A binder for this site had to cover a greasy patch of helix without slighting the charges around it. Isoleucines and tyrosines offered nonpolar surface, but they lay among aspartates and glutamates, which are costly to strip of water unless given a polar partner. The target was a Sigma-70 family RNA polymerase sigma factor from Flavobacteriaceae, and the binder was a nanobody. All structures and effects on binding described here came from computation, not experiment.

Target sequence: MSREKSLLEQIQSGDQRVIEEVYILYKKDFVAYASRFSVNDEDVVDIYQDSIIVLYENIISGKLVSLTSSLKTYLFAIGKYKIYNSLKIKATTKERFSDYEFLFKEDNEEDFLLKEENIEKVQKGYQGLGTRCQEVLKMFYYENLSIEEIKNRLNYTSKDVVKSQKSRCIKQLKEIVLKLR

Starting nanobody: QVQLVESGGGLVQAGGSLRLSCAASGRTFSLYTIGWFRQAQGKEREFVATIAPLSGRTYYTNSVKGRFTISRDDATNTVYLQMNSLKPEDTAIYYCAAAYRRRSPGLGNPAAYDYWGQGTQVTVSS

In silico complex, binder last:
Amino acid sequence: MSREKSLLEQIQSGDQRVIEEVYILYKKDFVAYASRFSVNDEDVVDIYQDSIIVLYENIISGKLVSLTSSLKTYLFAIGKYKIYNSLKIKATTKERFSDYEFLFKEDNEEDFLLKEENIEKVQKGYQGLGTRCQEVLKMFYYENLSIEEIKNRLNYTSKDVVKSQKSRCIKQLKEIVLKLR
Amino acid sequence: QVQLVESGGGLVQAGGSLRLSCAASGRTFSLYTIGWFRQAQGKEREFVATIAPLSGRTYYTNSVKGRFTISRDDATNTVYLQMNSLKPEDTAIYYCAAAYRRRSPGLGNPAAYDYWGQGTQVTVSS
């Protein structure tokens, strides 16, 4: 039985203190992961703590019964969603607000792609995207570049063209993920 | 559900010390943010200190920094507020409060907290 399966089962059996072990286990990796985003260090710790609590709640409520990937992957999917919500709250009228406006939309394509059960499919589907889509999505999500920076590096004529390209790339990725099953 | 009971209040001379305790009932106490608030006669309830679950991060209002220390013992479900160098301005009813998850509004806002104790009186004489 893997350590992660054992931890999940112990939490399911009501051992609340096991969640403290999970907290310690992944904290360093999450902080490193979150460094890619425009969130300050204090908010990162708070987001991680909130993510751990959501994980605990999902386990004890029965929403998470078994893992389709890893406990770490599931936890980080929760954390990524919370990072984007934090950026939404801190958005300004400057260039970065428009970069994150998708977070204000109901039922957006990225909510589907951020779900834990789709993480592995998204990674595989990314490989099936055209080169331009891979560049745009990598620059935005992995390298945390602004729309303005992406426009300049890839020589797009305007920020709106970059946003439209990103939106098309996300739609294509979702279509690929849905076909992978 | 969480129930909170404060203790350790009383009368003390300026410059003295008191240690407040907040005992909680509830099996998920270690997952709660615990805050201390105080209310002087005729004033609104104000933030004093807070301690996060798991990480143990603490925050203090400026007027108590360096004098007050919040700590938690999750094995006994108790949070402490060590109050040193007490001033007459610290006279108030002190309340323990618990919040389940970080939320907007911020943790210095009483509206962020779901559960409250009954309070314990602290009186600092000059």
């Amino acid at each position: 039985m893997s350590r992660e399966k054992s931890l999940l089962e112990q939490i399911q059996s009501g051992d609340q203190r096991v969640i403290e072990e999970v907290y310690i286990l992944y904290k360093k990796d999450f902080v490193a992961y979150a460094s890619r985003f425009s969130v300050n260090d204090e908010d990162v710790v708070d987001i991680y703590q909130d993510s751990i609590i959501v994980l605990y709640e999902n386990i004890i409520s029965g929403k998470l019964v078994s893992l389709t990937s890893s406990l770490k992957t599931y936890l980080f999917a929760i954390g990524k969603y919370k990072i984007y919500n934090s950026l939404k709250i801190k958005a300004t009228t400057k260039e970065r607000f428009s970069d994150y406006e998708f977070l204000f939309k109901e039922d957006n394509e990225e909510d589907f792609l951020l779900k834990e059960e789709n993480i592995e499919k998204v990674q595989k589907g990314y490989q099936g995207l055209g080169t331009r889509c891979q560049e745009v999505l990598k620059m935005f999500y992995y390298e945390n570049l602004s729309i303005e920076e992406i426009k300049n590096r890839l020589n797009y004529t305007s920020k709106d063209v970059v946003k439209s390209q990103k939106s098309r790339c996300i739609k294509q990725l979702k279509e690929i993920v849905l076909k992978l099953r | 559900q969480v129930q909170l009971v404060e203790s350790g209040g009383g009368l003390v001379q300026a410059g003295g010390s008191l240690r407040l305790s907040c005992a909680a009932s509830g099996r998920t106490f270690s997952l709660y943010t615990i805050g201390w608030f105080r209310q002087a006669q005729g004033k609104e309830r104000e933030f004093v200190a807070t301690i996060a679950p798991l990480s143990g991060r603490t925050y203090y209002t400026n007027s108590v920094k360096g004098r007050f220390t919040i700590s938690r013992d999750d094995a006994t479900n108790t949070v402490y507020l060590q109050m040193n160098s007490l001033k007459p301005e610290d006279t108030a009813i002190y309340y323990c409060a618990a919040a389940y998850r970080r939320r907007s509004p911020g943790l210095g806002n009483p509206a962020a907290y779901d559960y409250w104790g009954q309070g314990t009186q602290v009186t600092v004489s000059s």

Residues are numbered sequentially along each chain, without an antibody scheme. Initially, the binder's CDR1 lay against target Gln16 and Tyr56, its CDR2 reached from Glu20 and Tyr23 to Asp46 and Gln49, and its CDR3 met Asp46, Asp50, Ile53 and Glu57. Each design was compared with its parent, the best design up to then.

## Design 1: position 30

S30V left predicted affinity about the same. In CDR1, Ser30 had only grazed target Gln16 and Glu20, whereas valine packed against Glu20. A small hydrocarbon offers a carboxylate no partner, which may be why the closer contact earned nothing. The starting nanobody remained the parent.

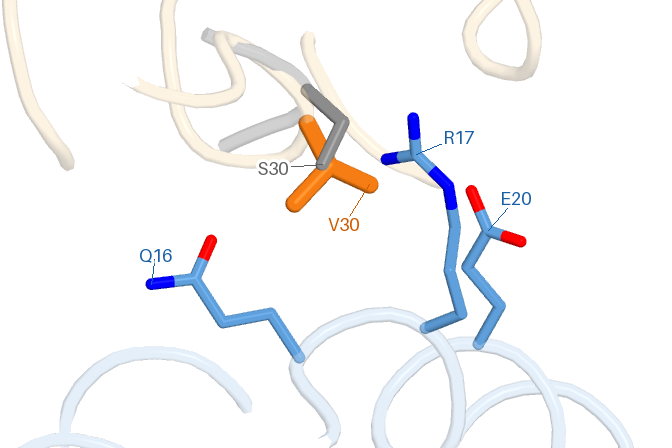
S30V near target Gln16, Arg17 and Glu20, with the old side chain gray, the new one orange and target residues blue. Only one of the repeated predictions is pictured each time, with dashes for its possible hydrogen bonds; only those that persist from model to model count as bonds in the text.

## Design 2: remodelling CDR2

P53R, L54F, S55D and Y59I together were predicted to boost binding. Pro53 had simply rested on target Gln49; arginine added a backbone hydrogen bond there, packing on Ile53 and a salt bridge to Asp50. Phe54 kept leucine's contacts with target Tyr23 and Ile52, exchanging Glu20 for Gln49 and Ile53. Asp55 traded serine's hydrogen bond to target Gln49 for one to Tyr23 and a salt bridge to Lys27. Ile59 lost tyrosine's faint touch on target Asp46.

Paired charges and an aromatic ring on the nonpolar patch plausibly helped, though no mutation could be credited alone. All four were carried forward.

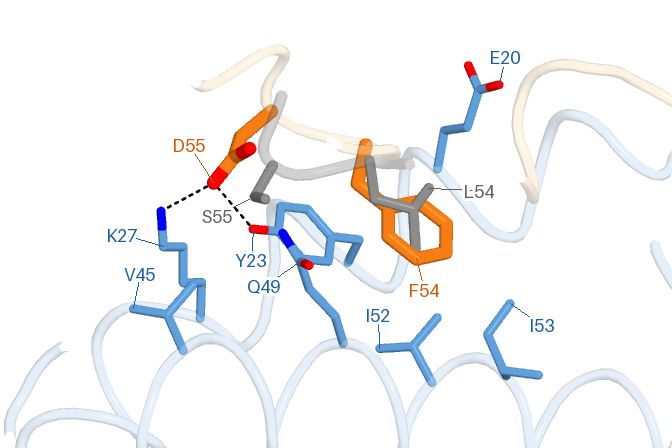
L54F and S55D beside target Tyr23, Lys27, Gln49, Ile52 and Ile53.

## Design 3: positions 54 and 57

With F54L and R57L, predicted affinity decreased. The variant could not be placed reliably, so only the parent's contacts offered clues. Leucine had less surface than Phe54 to lay across target Tyr23, Ile52 and Ile53, and could not replace Arg57's salt bridge to target Asp46. Either loss might have mattered, and neither mutation was kept.

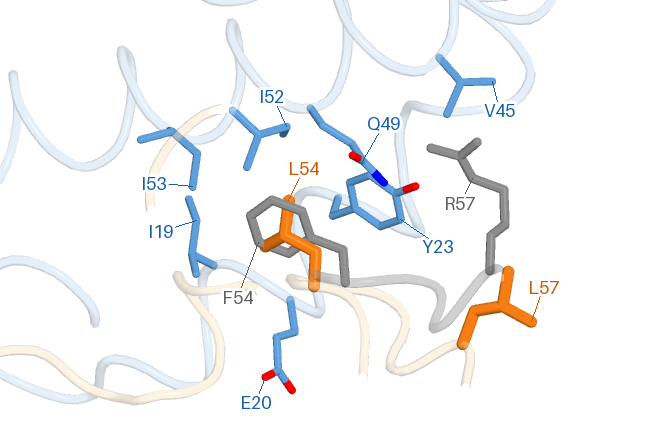
F54L and R57L, shown with target Tyr23, Val45, Gln49, Ile52 and Ile53.

## Design 4: position 30 again

S30G was expected neither to help nor to hurt. In this parent, Ser30 hydrogen-bonded to target Glu20; glycine made no lasting contact, while binder Arg101 gained a salt bridge to target Glu116. The serine's bond seemed dispensable, perhaps because water could replace it. The parent stood.

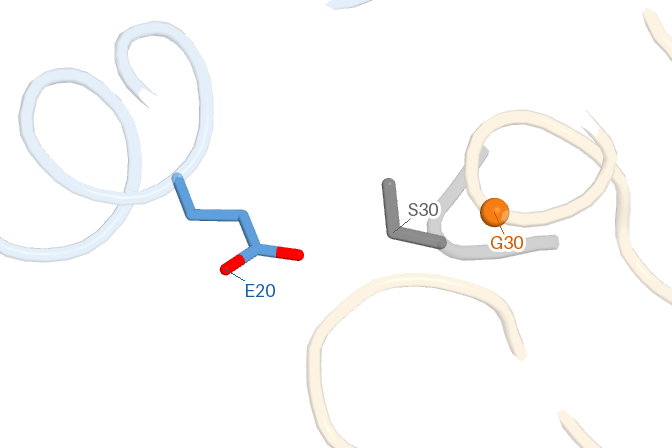
S30G next to target Glu20.

## Design 5: positions 30 and 102

Combining S30I and R102I barely moved predicted affinity. Ile30 replaced the hydrogen bond to target Glu20 with packing on Gln16, Ile19 and Glu20. In CDR3, Ile102 still touched target Asp46 but lost arginine's salt bridge and backbone hydrogen bond to Asp50. Binder Arg57 also let go of target Asp46. New packing may have offset the polar losses, or those links may have been worth little. The pair was not adopted.

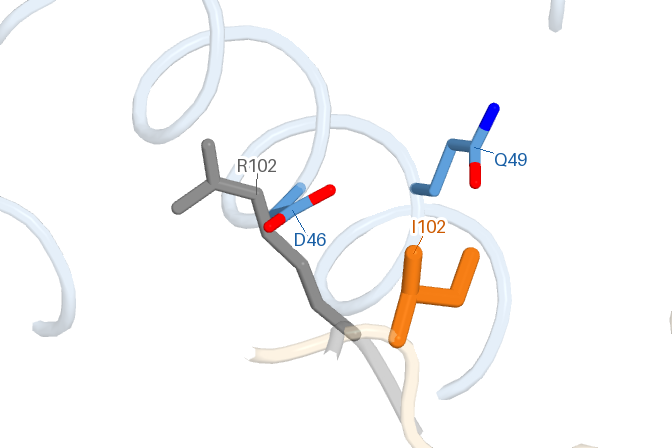
R102I near target Asp46 and Gln49, with the old binder laid onto the new pose.

## Design 6: all three loops

S30R, R57T, R101W and R102Y were predicted to diminish binding sharply, and no trustworthy pose emerged. Binder Arg57 and Arg102 had paired with target Asp46 and Asp50, while Arg101 had only skimmed Asp50. Removing these positive charges and bringing bulky rings to an acidic surface probably outweighed anything Arg30 offered target Glu20. The set was discarded.

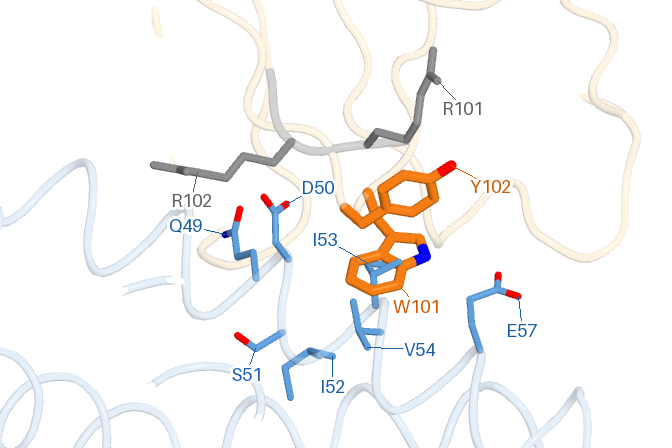
R102Y and R101W near target Gln49, Asp50, Ile53 and Glu57, with the variant laid onto the parent's pose.

## Design 7: position 52

Predicted affinity increased with A52K. Alanine in CDR2 had scarcely reached target Gln49, but the long, positive lysine formed a salt bridge with Asp46. The gain came even though binder Asp55 lost its links to target Tyr23 and Lys27, and Arg102 its backbone hydrogen bond to Asp50. As a lone mutation, this was good evidence that another cation suited the acidic patch. It became the parent.

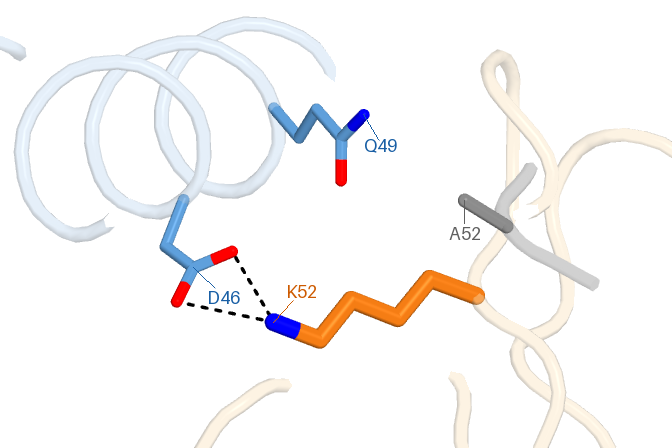
A52K beside target Asp46 and Gln49.

## Design 8: positions 99 and 101

A99L with R101Q was predicted to boost binding greatly. Neither alanine nor leucine at CDR3 position 99 held a contact with the target. Arg101 had formed a salt bridge with target Glu57; glutamine merely brushed Ile53 and Glu57, and binder Arg27 in CDR1 took over the bridge. The contacts did not explain so large a gain, although leucine might have supported the loop from within. Both mutations passed into the new parent.

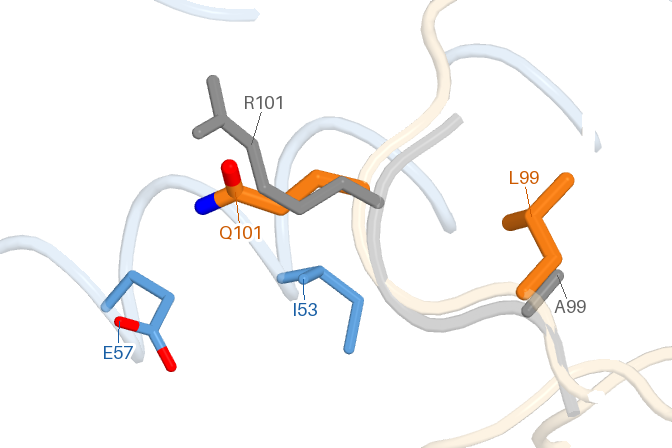
R101Q and A99L, shown with target Ile53 and Glu57.

## Design 9: positions 28 and 33

T28H and T33A together were expected to hurt. Thr28 in CDR1 had hardly met target Gln16; histidine made a backbone hydrogen bond to it, packed on Gln16 and Arg17, and hydrogen-bonded to Glu20. Position 33 stayed off the target with either side chain. The richer contacts could not account for the decline, which might have reflected a change within the binder. Both were dropped.

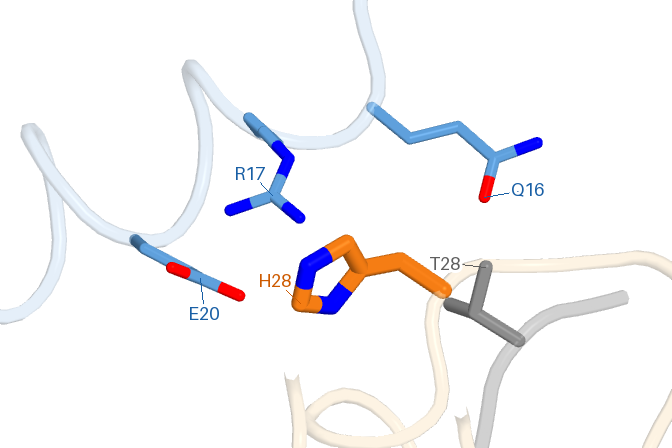
T28H among target Gln16, Arg17 and Glu20.

## Design 10: positions 54 and 55

Predicted affinity decreased steeply when F54L and D55S restored two starting residues, and the model gave no dependable pose. Phe54 had covered target Tyr23, Gln49, Ile52 and Ile53, and Asp55 by now hydrogen-bonded to Gln49. Designs 3 and 10 both lost the ring, suggesting that it mattered, though each carried a second mutation. The parent was retained.

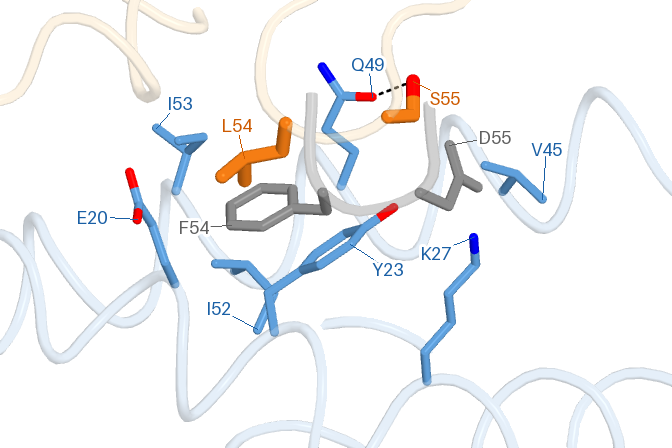
F54L and D55S near target Tyr23, Lys27, Gln49, Ile52 and Ile53.

## Design 11: position 28

On its own, T28H made little difference to predicted affinity. Where threonine had grazed target Gln16, histidine packed on Gln16 and Tyr56 and hydrogen-bonded to Tyr56, while binder Arg27 lost its bridge to target Glu57. By inference, the decline in design 9 came from T33A or from the combination. Thr28 stayed.

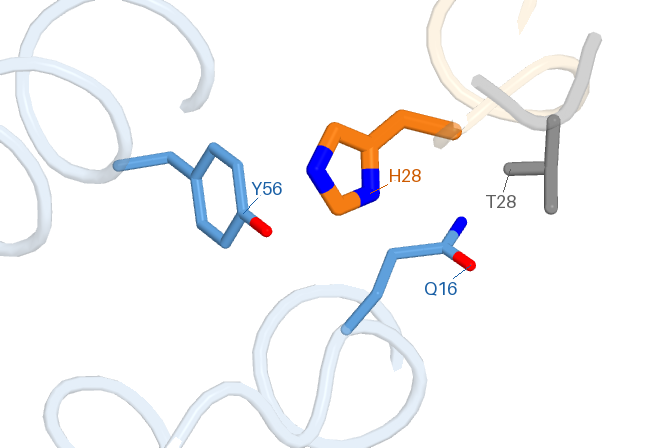
T28H beside target Gln16 and Tyr56.

## Design 12: positions 28, 53, 100 and 101

T28Q, R53L, Y100F and Q101H were expected to hurt badly, and left the binding pose uncertain. Leucine could not reproduce Arg53's salt bridge to target Asp50. Phenylalanine kept the ring that Tyr100 had laid on target Ile53 and Glu57, but lacked a hydroxyl for hydrogen bonding to Glu57. These seemed the likelier causes, since positions 28 and 101 had been marginal contacts. None was kept.

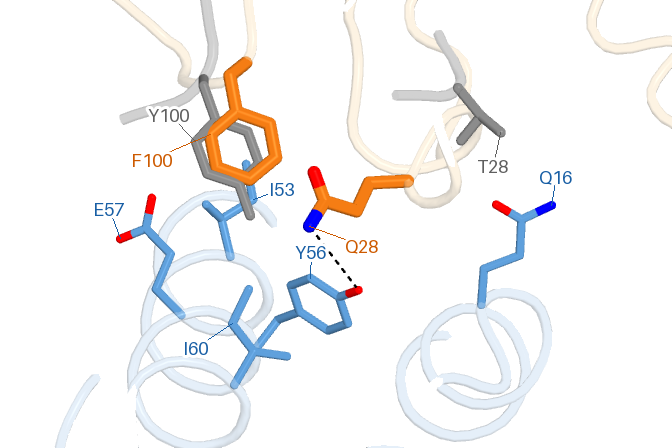
Y100F and T28Q, shown with target Gln16, Ile53, Tyr56, Glu57 and Ile60.

## Design 13: CDR1 and CDR2

A large decrease in predicted affinity followed R27Y, L31K, K52I and D55E, with no credible pose to inspect. The mutations removed the charges by which Arg27 and Lys52 had paired with target Glu57 and Asp46. They also put a charge where Leu31 had packed on target Ile53 and Tyr56, and lengthened the side chain bonded to target Gln49. Any of these could have contributed, and the parent stood.

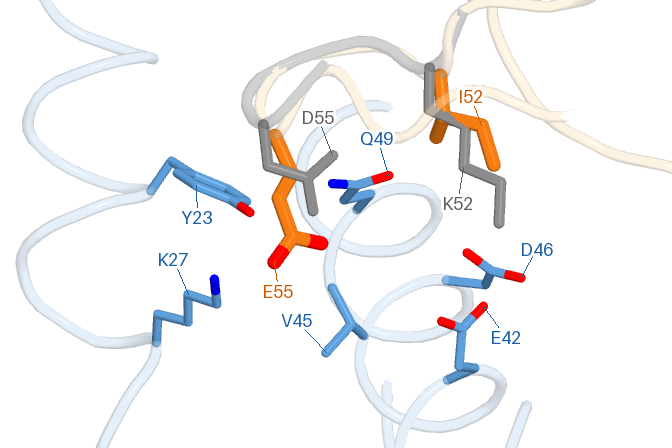
D55E and K52I near target Tyr23, Lys27, Asp46 and Gln49, with the variant laid onto the parent's pose.

## Design 14: CDR2 and CDR3

D55T, R57K, Y100P and R102F were predicted to diminish binding severely, and the complex could not be modelled with confidence. Arg57 had bridged target Glu42 and Asp46, packed on Val45 and, like Asp55, hydrogen-bonded to Gln49. Lysine kept the charge but lacked the broad guanidinium group suited to such a network. Proline removed Tyr100's aromatic ring and constrained the backbone, while Phe102 offered target Asp50 no charge. The effects were inseparable, and all four were set aside.

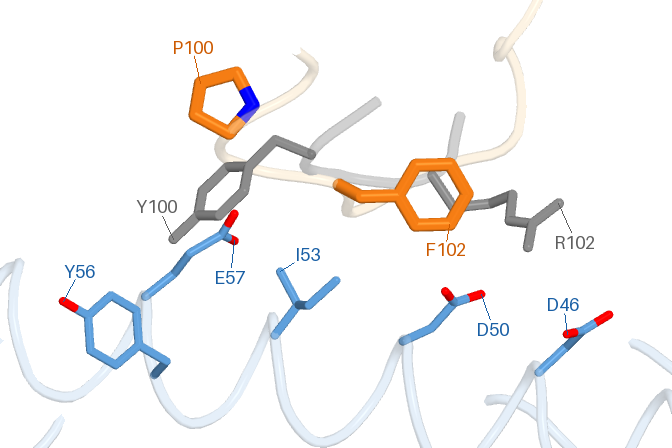
R102F and Y100P, shown with target Asp46, Asp50, Ile53, Tyr56 and Glu57.

## Design 15: positions 30, 31, 57 and 102

With S30A, L31I, R57Q and R102V, predicted affinity decreased markedly. Ala30 left target Glu20 for Gln16 and Tyr56, and Ile31 added Glu57 to leucine's contacts. Gln57 lost hold of the target, and Val102 only skirted the aspartates. The pose shifted, with binder Arg53 abandoning target Asp50 and Ile53 for a salt bridge to Glu20. Arg57 and Arg102 may therefore have jointly held the binder in register. The parent was kept.

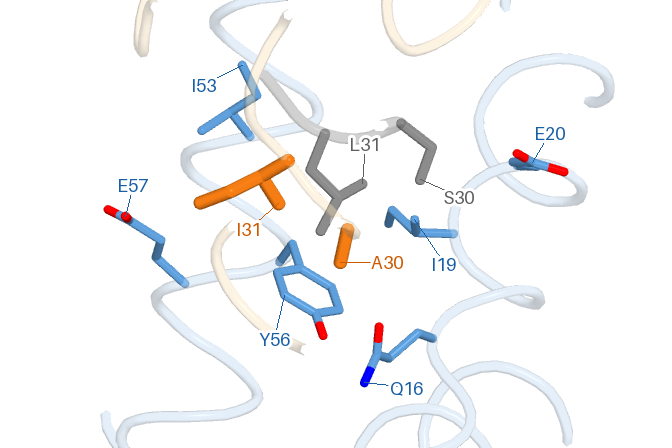
L31I and S30A near target Gln16, Ile19, Glu20, Ile53, Tyr56 and Glu57.

## Design 16: positions 30 and 53

S30I plus R53P was expected to hurt substantially. Ile30 swapped serine's hydrogen bond for packing on target Arg17, Ile19 and Glu20. Pro53 preserved the backbone hydrogen bond to target Gln49 but lost arginine's salt bridge to Asp50 and packing on Ile53, and binder Phe54 also slipped off target Ile53. Because position 30 had tolerated several substitutions, losing Arg53 was the more probable cause. Neither mutation was adopted.

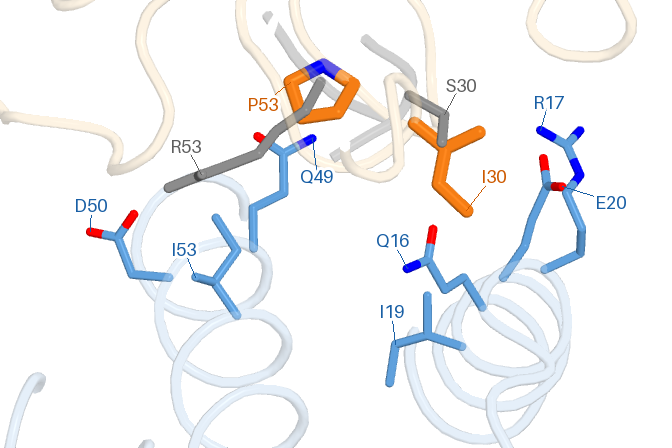
S30I and R53P, shown with target Arg17, Ile19, Glu20, Gln49, Asp50 and Ile53.

## What the predictions favored

Design 8 was the best overall, with a confidently modelled interface and far higher predicted affinity than the start. It carried A52K, P53R, L54F, S55D, Y59I, A99L and R101Q.

Final nanobody: QVQLVESGGGLVQAGGSLRLSCAASGRTFSLYTIGWFRQAQGKEREFVATIKRFDGRTIYTNSVKGRFTISRDDATNTVYLQMNSLKPEDTAIYYCAALYQRRSPGLGNPAAYDYWGQGTQVTVSS

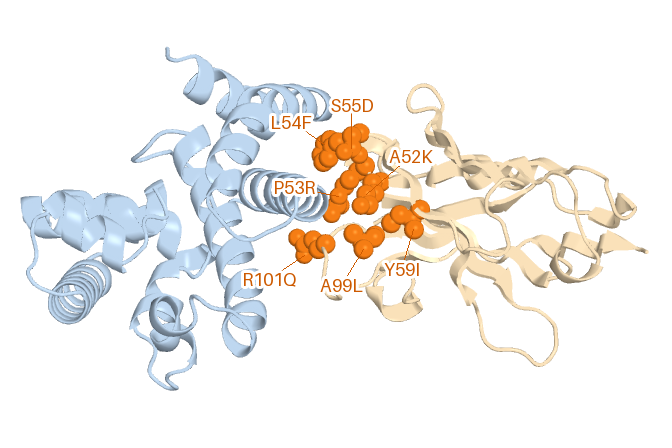
The whole final complex, with the target pale blue, the binder pale orange and side chains that differ from the start as orange spheres.

The predictions favored long, positive side chains facing the target's acids: binder Lys52 and Arg57 at Asp46, with Arg57 also reaching Glu42, and binder Arg53 and Arg102 at Asp50. Only Lys52 was tested in isolation, and Arg102 was once replaced without evident cost. On the nonpolar patch, they favored aromatic Phe54 over target Tyr23, Ile52 and Ile53, and Leu31 against target Ile53 and Tyr56. Binder Tyr100 combined packing with a hydrogen bond to target Glu57, and Asp55 supplied a polar partner for target Gln49.

Leu99 and Gln101 were favored as a pair, for reasons the contacts left unclear, while extra contacts at binder positions 28 and 30 brought no predicted gain. The changes to avoid were removing several positive charges opposite the aspartates, giving up Arg53 or the Phe54 ring, and, more tentatively, trimming Thr33.